# Exploring a minibinder's interface with an Hsp20 protein

The target is an Hsp20/alpha crystallin family protein from Actinomycetota.

Target sequence: MGSAEEDLLVQYRRLEHELDRMFAELAGGGRPPRAAGMRAMADVWLADDPPRVVVQLDVAGVNPQAISVELEDDLLVVRGKRRRPTGERRVYQHAEIEWGRFERRLRVGAPVDVDAATADYDRGMLTITLPLAPRRGPETVRVNVRGDA

Starting binder: HSSSDEFSEKELKEIKKEFQRVQRQNIKENLYENIDYLEELLEEKGDELSDDMIKRIRKLIKELKALIEKIEEMDKEAEEEEKKKN

Computed backbone of the complex, before any changes:
Amino acid sequence: MGSAEEDLLVQYRRLEHELDRMFAELAGGGRPPRAAGMRAMADVWLADDPPRVVVQLDVAGVNPQAISVELEDDLLVVRGKRRRPTGERRVYQHAEIEWGRFERRLRVGAPVDVDAATADYDRGMLTITLPLAPRRGPETVRVNVRGDA
Amino acid sequence: HSSSDEFSEKELKEIKKEFQRVQRQNIKENLYENIDYLEELLEEKGDELSDDMIKRIRKLIKELKALIEKIEEMDKEAEEEEKKKN
């Protein structure tokens, strides 16, 4: 079951939690901004039964109809925009939510069946499923995102 | 070529090894980024931090570096396994 790999991931997640707690305690109250716009956090894993690559992105508040999912050979490109609400004047006490465009470029690392790829949006999580299969020649495929906002 | 598109157990094993190698590299990259940030924090704002926070930051840096060493050991073991197959 790959216990050494599982132990690594547990230790990594514990350290990430410790970092998050420390950043919350520092003057200013949080992690520094990573980059302009939004970064959609992602997990990528290989699943069994059936063999498939699964990509899961945290895209809460993004309109699923405006998310672009493309597979260029084995490079998955996910784009979208989380729009800041408008229509009212605001005086902020906290302004920590990241708004704007995002783009994730993720190497799949396995031959996949691009025609069988699916993308499902549920409660702010985008799940892209890429069944394994021998890849036909170079191509780009747009995957339809399913689900409600 | 009907159902022959399915992957053999050997091919799946090789794909899994590559996934694990890539994950280790991604984790290592994130660890280096966090170390760099923490070291810059100590250099630029160390005088503004409490002694307890400085100790905690230094301990975190040490733990991050230890996990990198663990990843490098895992990479070495994987490379040695590949040499035995050749």

All structures and binding outcomes here are computational predictions, not measurements.

## 1. Tyr37Gln + Leu38Glu + Leu64Val

Binder Tyr37 touches target Phe23 and Pro32, binder Leu38 meets target Leu19, Met22 and Phe23, and binder Leu64 meets target Leu15. What happens when all three are swapped?

Result: The variant ranks level with the starting design, which remains the incumbent, or best so far. Only Glu38 keeps a firm contact, with target Leu19. New contacts elsewhere may compensate.

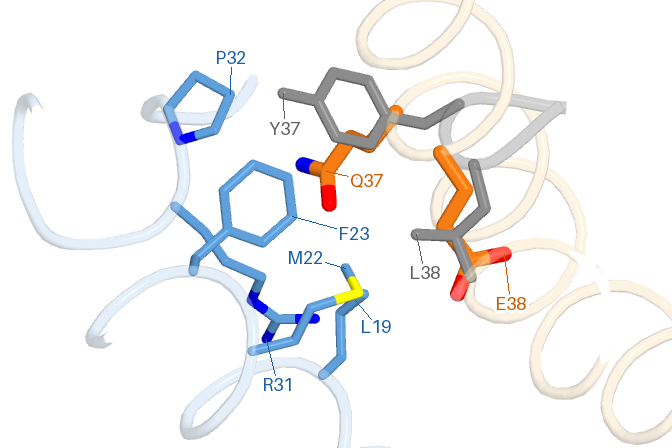
Leu38Glu and Tyr37Gln (old side chains gray, new orange) beside target Leu19, Met22, Phe23 and Pro32 (blue). The close-ups each come from a single predicted structure, whose polar contacts are dashed; the discussion ignores those that don't recur across predictions.

## 2. Leu60His + Leu64Tyr

Binder Leu60 rests against target Glu18 and Met22, and binder Leu64 against target Leu15. How do polar rings fare here?

Result: Predicted binding is about the same. His60 hydrogen-bonds to the target's Leu15 backbone and Tyr64 to target Glu16, perhaps only repaying the cost of burying polar groups.

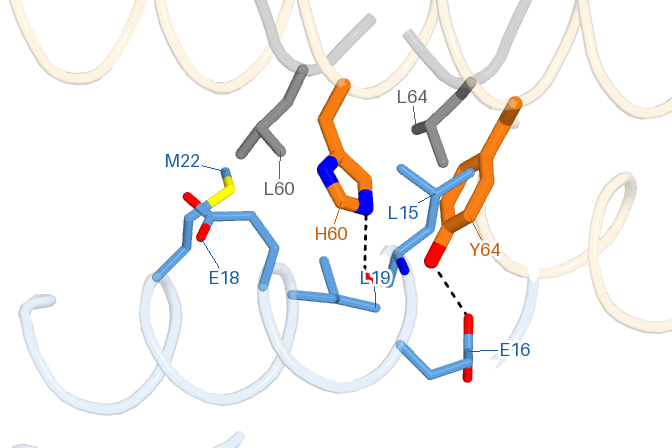
Leu60His and Leu64Tyr with target Leu15, Glu16, Glu18 and Met22.

## 3. Phe7Leu + Leu64Asp

In a binder loop, Phe7 touches target Pro111, Leu132, Ala133 and Pro134. What if it shrinks while Leu64, beside target Leu15, turns acidic?

Result: The ranking holds steady. Leu7 keeps only target Leu132 and Asp64 grazes target Leu15, suggesting that neither original side chain is essential.

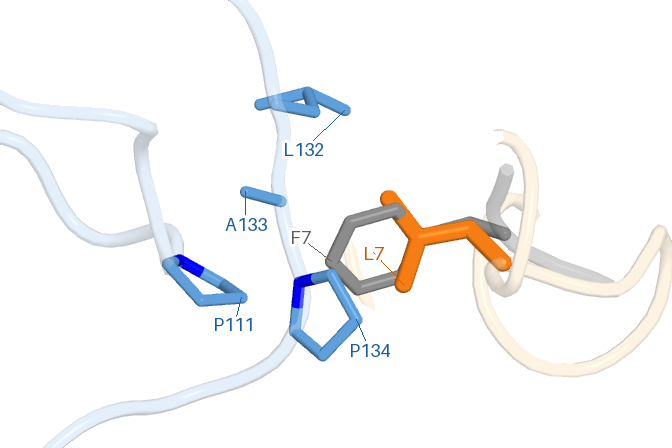
Phe7Leu with target Pro111, Leu132, Ala133 and Pro134.

## 4. Ile27Val + Glu63Ser

Binder Ile27 contacts target Leu8 and Tyr12, while binder Glu63 touches target Leu15 near the like-charged target Glu18. What does trimming both do?

Result: There is no clear predicted change. Val27 retains only target Tyr12, and Ser63 skims target Leu15. Reduced repulsion might offset the lost packing.

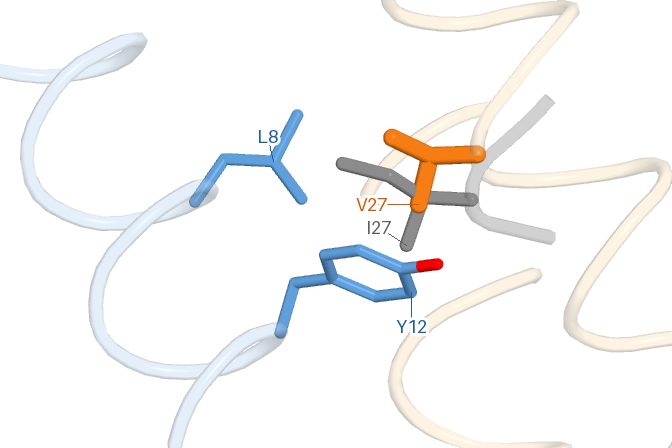
Ile27Val with target Leu8 and Tyr12.

## 5. Asn30Asp

Asn30, on the binder's first helix, hydrogen-bonds to target Tyr12. What does a negative charge do here?

Result: The variant ranks alongside the incumbent. Asp30 keeps the bond but lies near target Glu16, whose like charge may cancel any benefit.

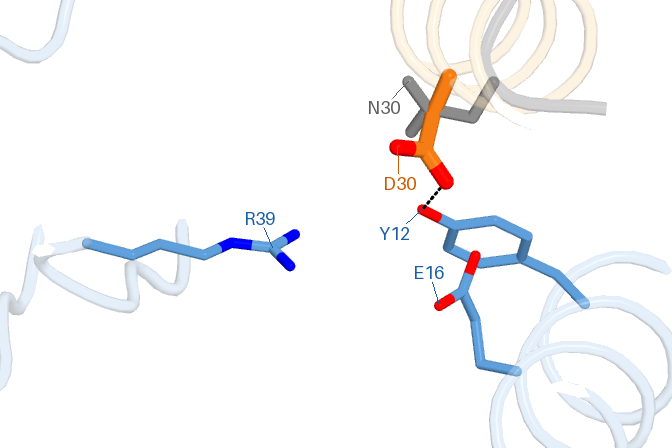
Asn30Asp with target Tyr12, Glu16 and Arg39.

## 6. Leu60Asp + Lys70Asn

On the binder's second helix, Leu60 meets target Glu18 and Met22, while Lys70 brushes target Asp7, Leu8 and Gln11. How do short polar replacements compare?

Result: By the model, binding is about as likely. Asn70 hydrogen-bonds to target Gln11, possibly balancing repulsion between Asp60 and target Glu18.

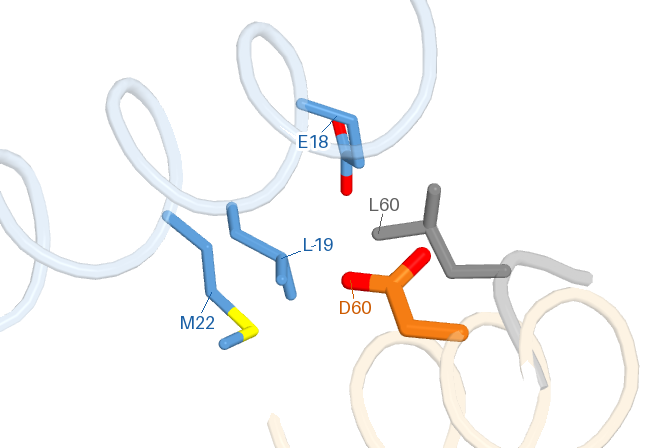
Leu60Asp with target Glu18, Leu19 and Met22.

## 7. Gln20Phe + Lys28Tyr

Binder Gln20 touches target Glu5, and binder Lys28 has no consistent partner. What comes of making both aromatic?

Result: The ranking is essentially unchanged. Phe20 adds target Met1 and Tyr28 finds no lasting contact, so the rings probably bury little extra surface.

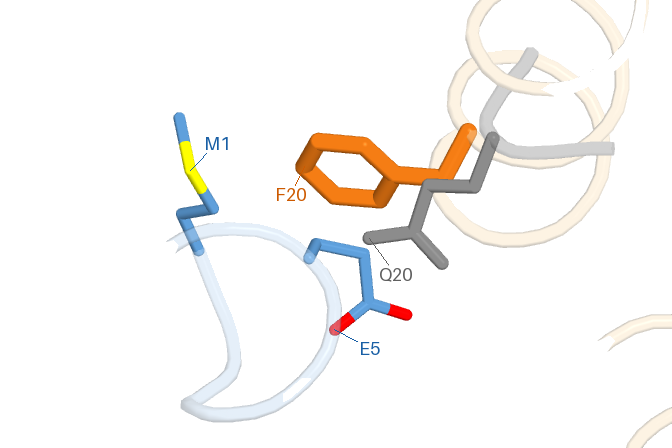
Gln20Phe with target Met1 and Glu5.

## 8. Asn30Asp + Leu41Tyr + Leu64Asp

In the binder, Asn30 bonds to target Tyr12, Leu41 grazes target Leu26, and Leu64 touches target Leu15. How do these swaps work together?

Result: This variant ranks higher and becomes the incumbent. Asp30 forms salt bridges with target Arg39 and Arg104, and Tyr41 lies against target Phe23 and Leu26. Both could contribute, while Asp64 hardly reaches the target. Asn30Asp alone made no difference, so credit belongs to the combination.

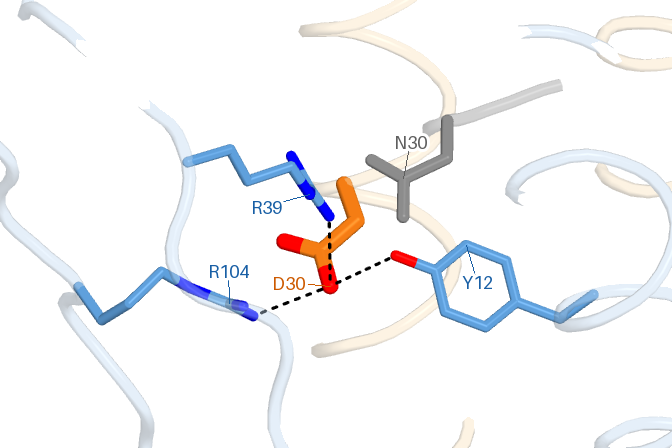
Asn30Asp with target Tyr12, Arg39 and Arg104.

## 9. Glu63His

Binder Glu63 now forms a salt bridge with target Arg14 and touches target Leu15. How does histidine compare?

Result: The two rank about equally. His63 keeps the leucine contact without the bridge, which therefore seems dispensable.

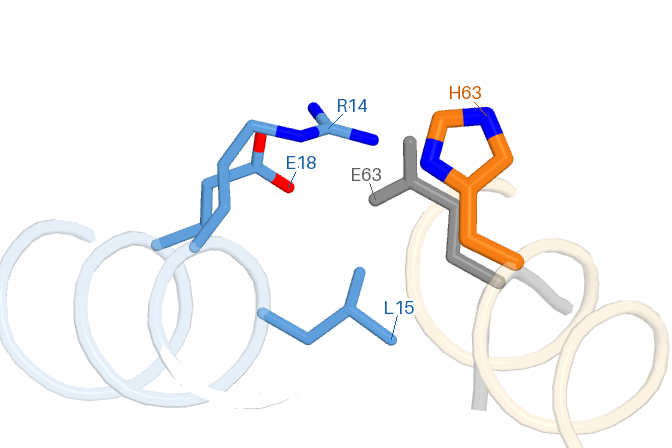
Glu63His with target Arg14, Leu15 and Glu18.

## 10. Leu67Ser

Leu67, on the binder's second helix, nestles among target Leu8, Gln11, Tyr12 and Leu15. What does serine do there?

Result: It is predicted to bind worse. Ser67 only brushes target Gln11 and Leu15, and is probably too small and polar for this largely hydrophobic patch.

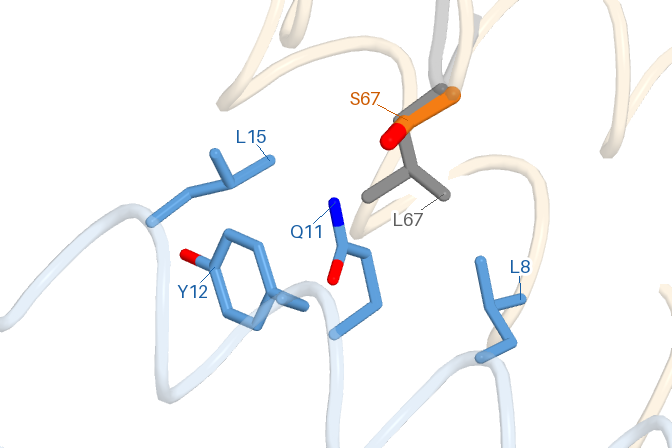
Leu67Ser with target Leu8, Gln11, Tyr12 and Leu15.

## 11. Asn26Trp + Tyr37Val + Leu67Tyr

Binder Asn26 and Tyr37 hydrogen-bond to the target backbone at Arg107 and Pro32 respectively, with Tyr37 also touching target Phe23. What if both change along with Leu67 in its hydrophobic patch?

Result: The variant ranks lower. Both backbone bonds disappear, although Trp26 reaches target Tyr12 and Tyr67 bonds to the target's Leu8 backbone. The lost bonds or added bulk could be responsible.

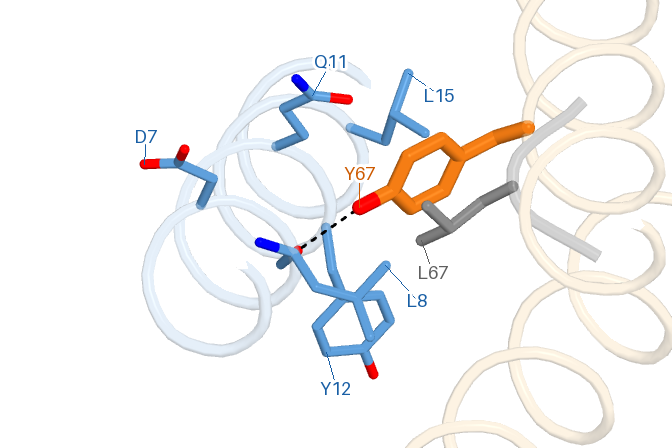
Leu67Tyr with target Leu8, Gln11, Tyr12 and Leu15.

## 12. Asp30Trp + Lys59His + Leu60Phe

In the binder, Asp30 engages target Tyr12, Arg39 and Arg104, Lys59 lacks a regular partner, and Leu60 touches target Leu15 and Leu19. How do three rings fare?

Result: This is a predicted loss. Trp30 and Phe60 both lie against the target helix, but Asp30's salt bridges vanish, as do hydrogen bonds from binder Asn34. The new packing apparently cannot replace them.

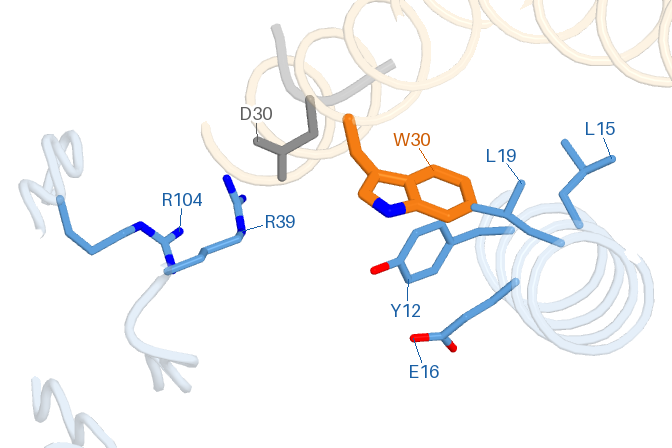
Asp30Trp with target Tyr12, Leu15, Glu16, Arg39 and Arg104.

## 13. Asn26Ala + Tyr37Ala + Tyr41Phe

Binder Asn26 and Tyr37 bond to the target backbone, and binder Tyr41 covers target Phe23 and Leu26. What follows from removing their polar groups?

Result: Predicted binding stays level. The alanines lose contact, while Phe41 keeps both partners. The backbone bonds look optional, making them a weaker explanation for variant 11.

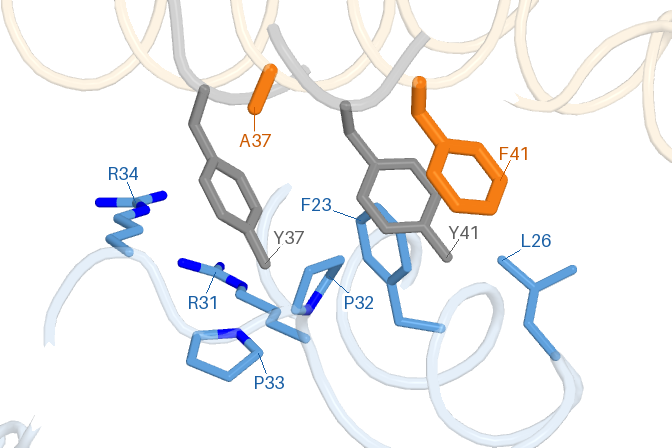
Tyr41Phe and Tyr37Ala with target Phe23, Leu26 and Pro32.

## 14. Tyr37Ile

Binder Tyr37 leans on target Phe23 and bonds to the target's Pro32 backbone. What changes with isoleucine?

Result: The variant ranks with the incumbent. Ile37 touches both residues without the hydrogen bond, again suggesting a tolerant position.

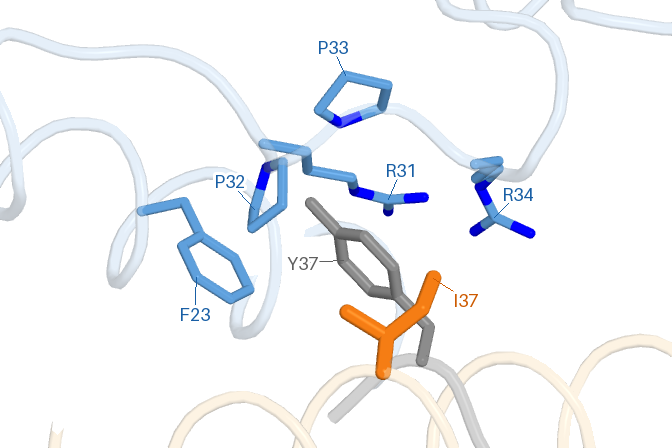
Tyr37Ile with target Phe23 and Pro32.

## 15. Glu18Arg + Leu60Ile + Leu67Val

The binder's own Glu18 skims target Gly109, its Leu60 meets target Leu15 and Leu19, and its Leu67 fills the patch around target Tyr12. What do a charge reversal and two β-branched residues bring?

Result: Binding is less likely, by the model. Arg18 remains peripheral, Ile60 touches only target Glu18, and Val67 only target Gln11. Lost hydrophobic contact is a plausible cause, echoing Leu67Ser.

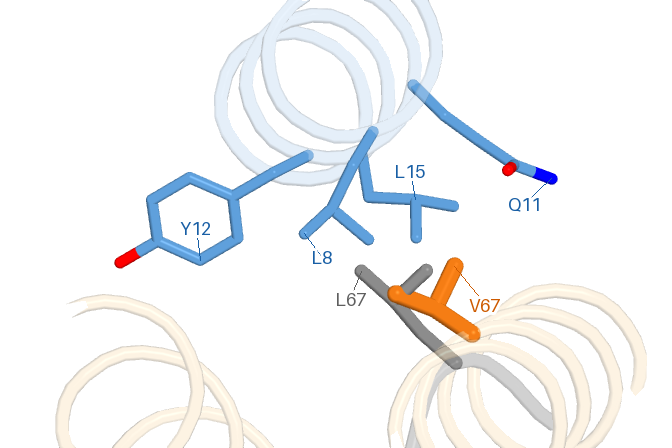
Leu67Val with target Leu8, Gln11, Tyr12 and Leu15.

## 16. Leu12Trp + Gln23Met

On the binder's first helix, Leu12 just reaches target Leu132 and Gln23 touches target Leu9. How do tryptophan and methionine compare?

Result: The variant is predicted to bind better and becomes the incumbent. Trp12 spans target Leu46, Asp48, Pro51 and Leu132, while Met23 meets target Glu5, Leu8 and Leu9. Either or both may help by burying more nonpolar surface.

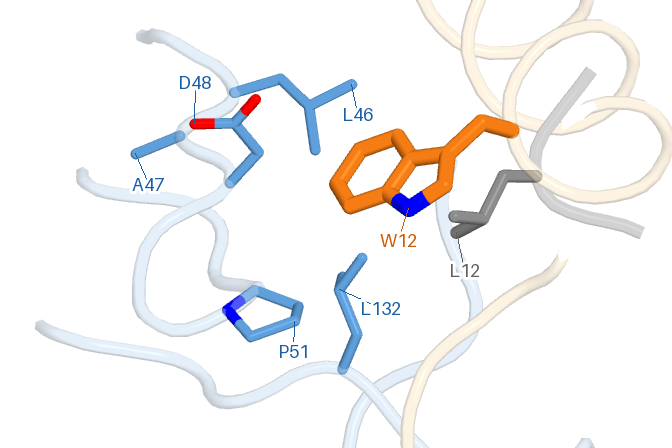
Leu12Trp with target Leu46, Asp48, Pro51 and Leu132.

## 17. Ile57Val

Ile57, on the binder's second helix, sits against target Met22. What is the effect of removing one methyl group?

Result: A predicted gain makes this the incumbent. Val57 keeps the same partner, so its contacts do not explain the result. Binder Asn26 and Asn34 add contacts, perhaps reflecting a shift in fit.

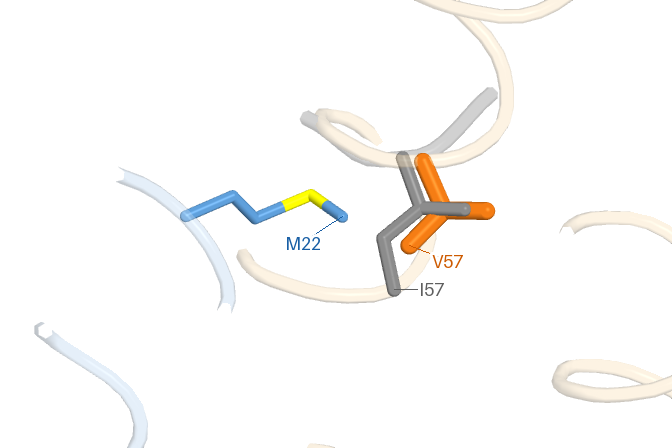
Ile57Val with target Met22.

## 18. Asn26Ala + Leu60His

Binder Asn26 bonds to the target's Arg107 backbone, and binder Leu60 now touches target Glu18 and Leu19. How do these previously tried swaps combine?

Result: The variant ranks lower. His60 adds target Leu15 and Met22, but Ala26 loses contact, and links from binder Asp30 to target Arg104 and binder Asn34 to target Arg39 disappear. Each swap appeared earlier in a neutral variant, so the cost probably depends on context.

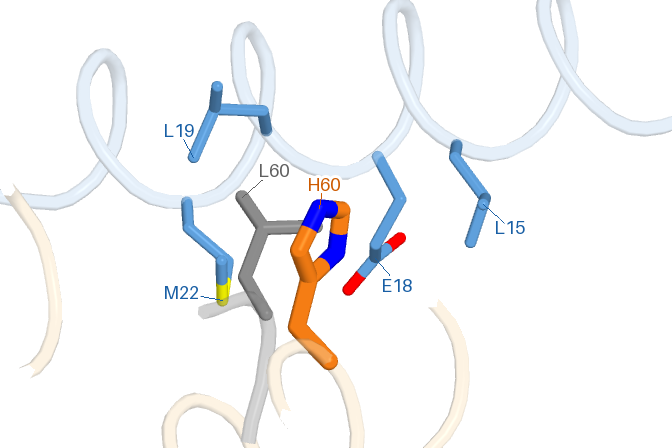
Leu60His with target Leu15, Glu18, Leu19 and Met22.

## 19. Asp30Arg

Binder Asp30 hydrogen-bonds to target Tyr12 and pairs with target Arg39 and Arg104. What does reversing its charge do?

Result: The predicted loss is large. Arg30 gains a salt bridge to target Glu16 but loses the hydrogen bond and faces both arginines, likely turning attraction into repulsion.

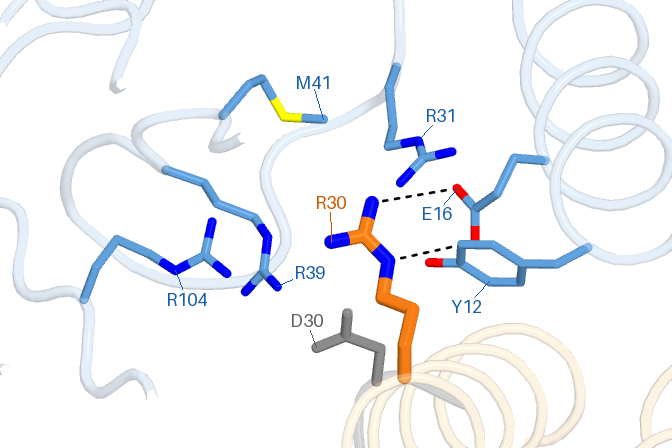
Asp30Arg with target Tyr12, Glu16, Arg39 and Arg104.

## What this target wants from a binder

The best design is variant 17, which ranks far higher than the start and has a confidently predicted interface. It carries Leu12Trp + Gln23Met + Asn30Asp + Leu41Tyr + Ile57Val + Leu64Asp.

Final binder: HSSSDEFSEKEWKEIKKEFQRVMRQNIKEDLYENIDYLEEYLEEKGDELSDDMIKRVRKLIKEDKALIEKIEEMDKEAEEEEKKKN

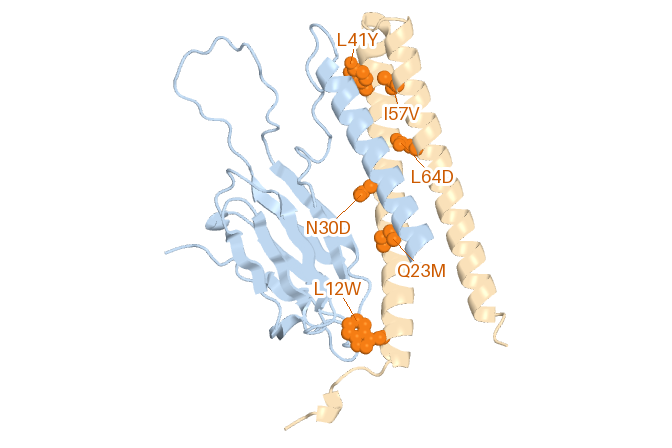
The final complex, with the target pale blue, the binder pale orange and changed side chains as orange spheres.

The predictions most clearly favor an acidic residue at binder position 30, bridging target Arg39 and Arg104, and leucine at binder position 67, against target Leu8, Tyr12 and Leu15. They also prefer valine to isoleucine at 57, beside target Met22.

Combined swaps lend less direct support to tryptophan at 12, across target Leu46 and Leu132, methionine at 23, along the target helix, and an aromatic ring at 41, over target Phe23. Binder Phe19, which lies on the target's strands, was never varied.

Binder positions 37, 63 and 64 appear tolerant, while 26 and 60 seem to depend on context. The predictions argue against a small polar residue at 67, against trading the salt bridges at 30 for bulk, and above all against a positive charge at 30.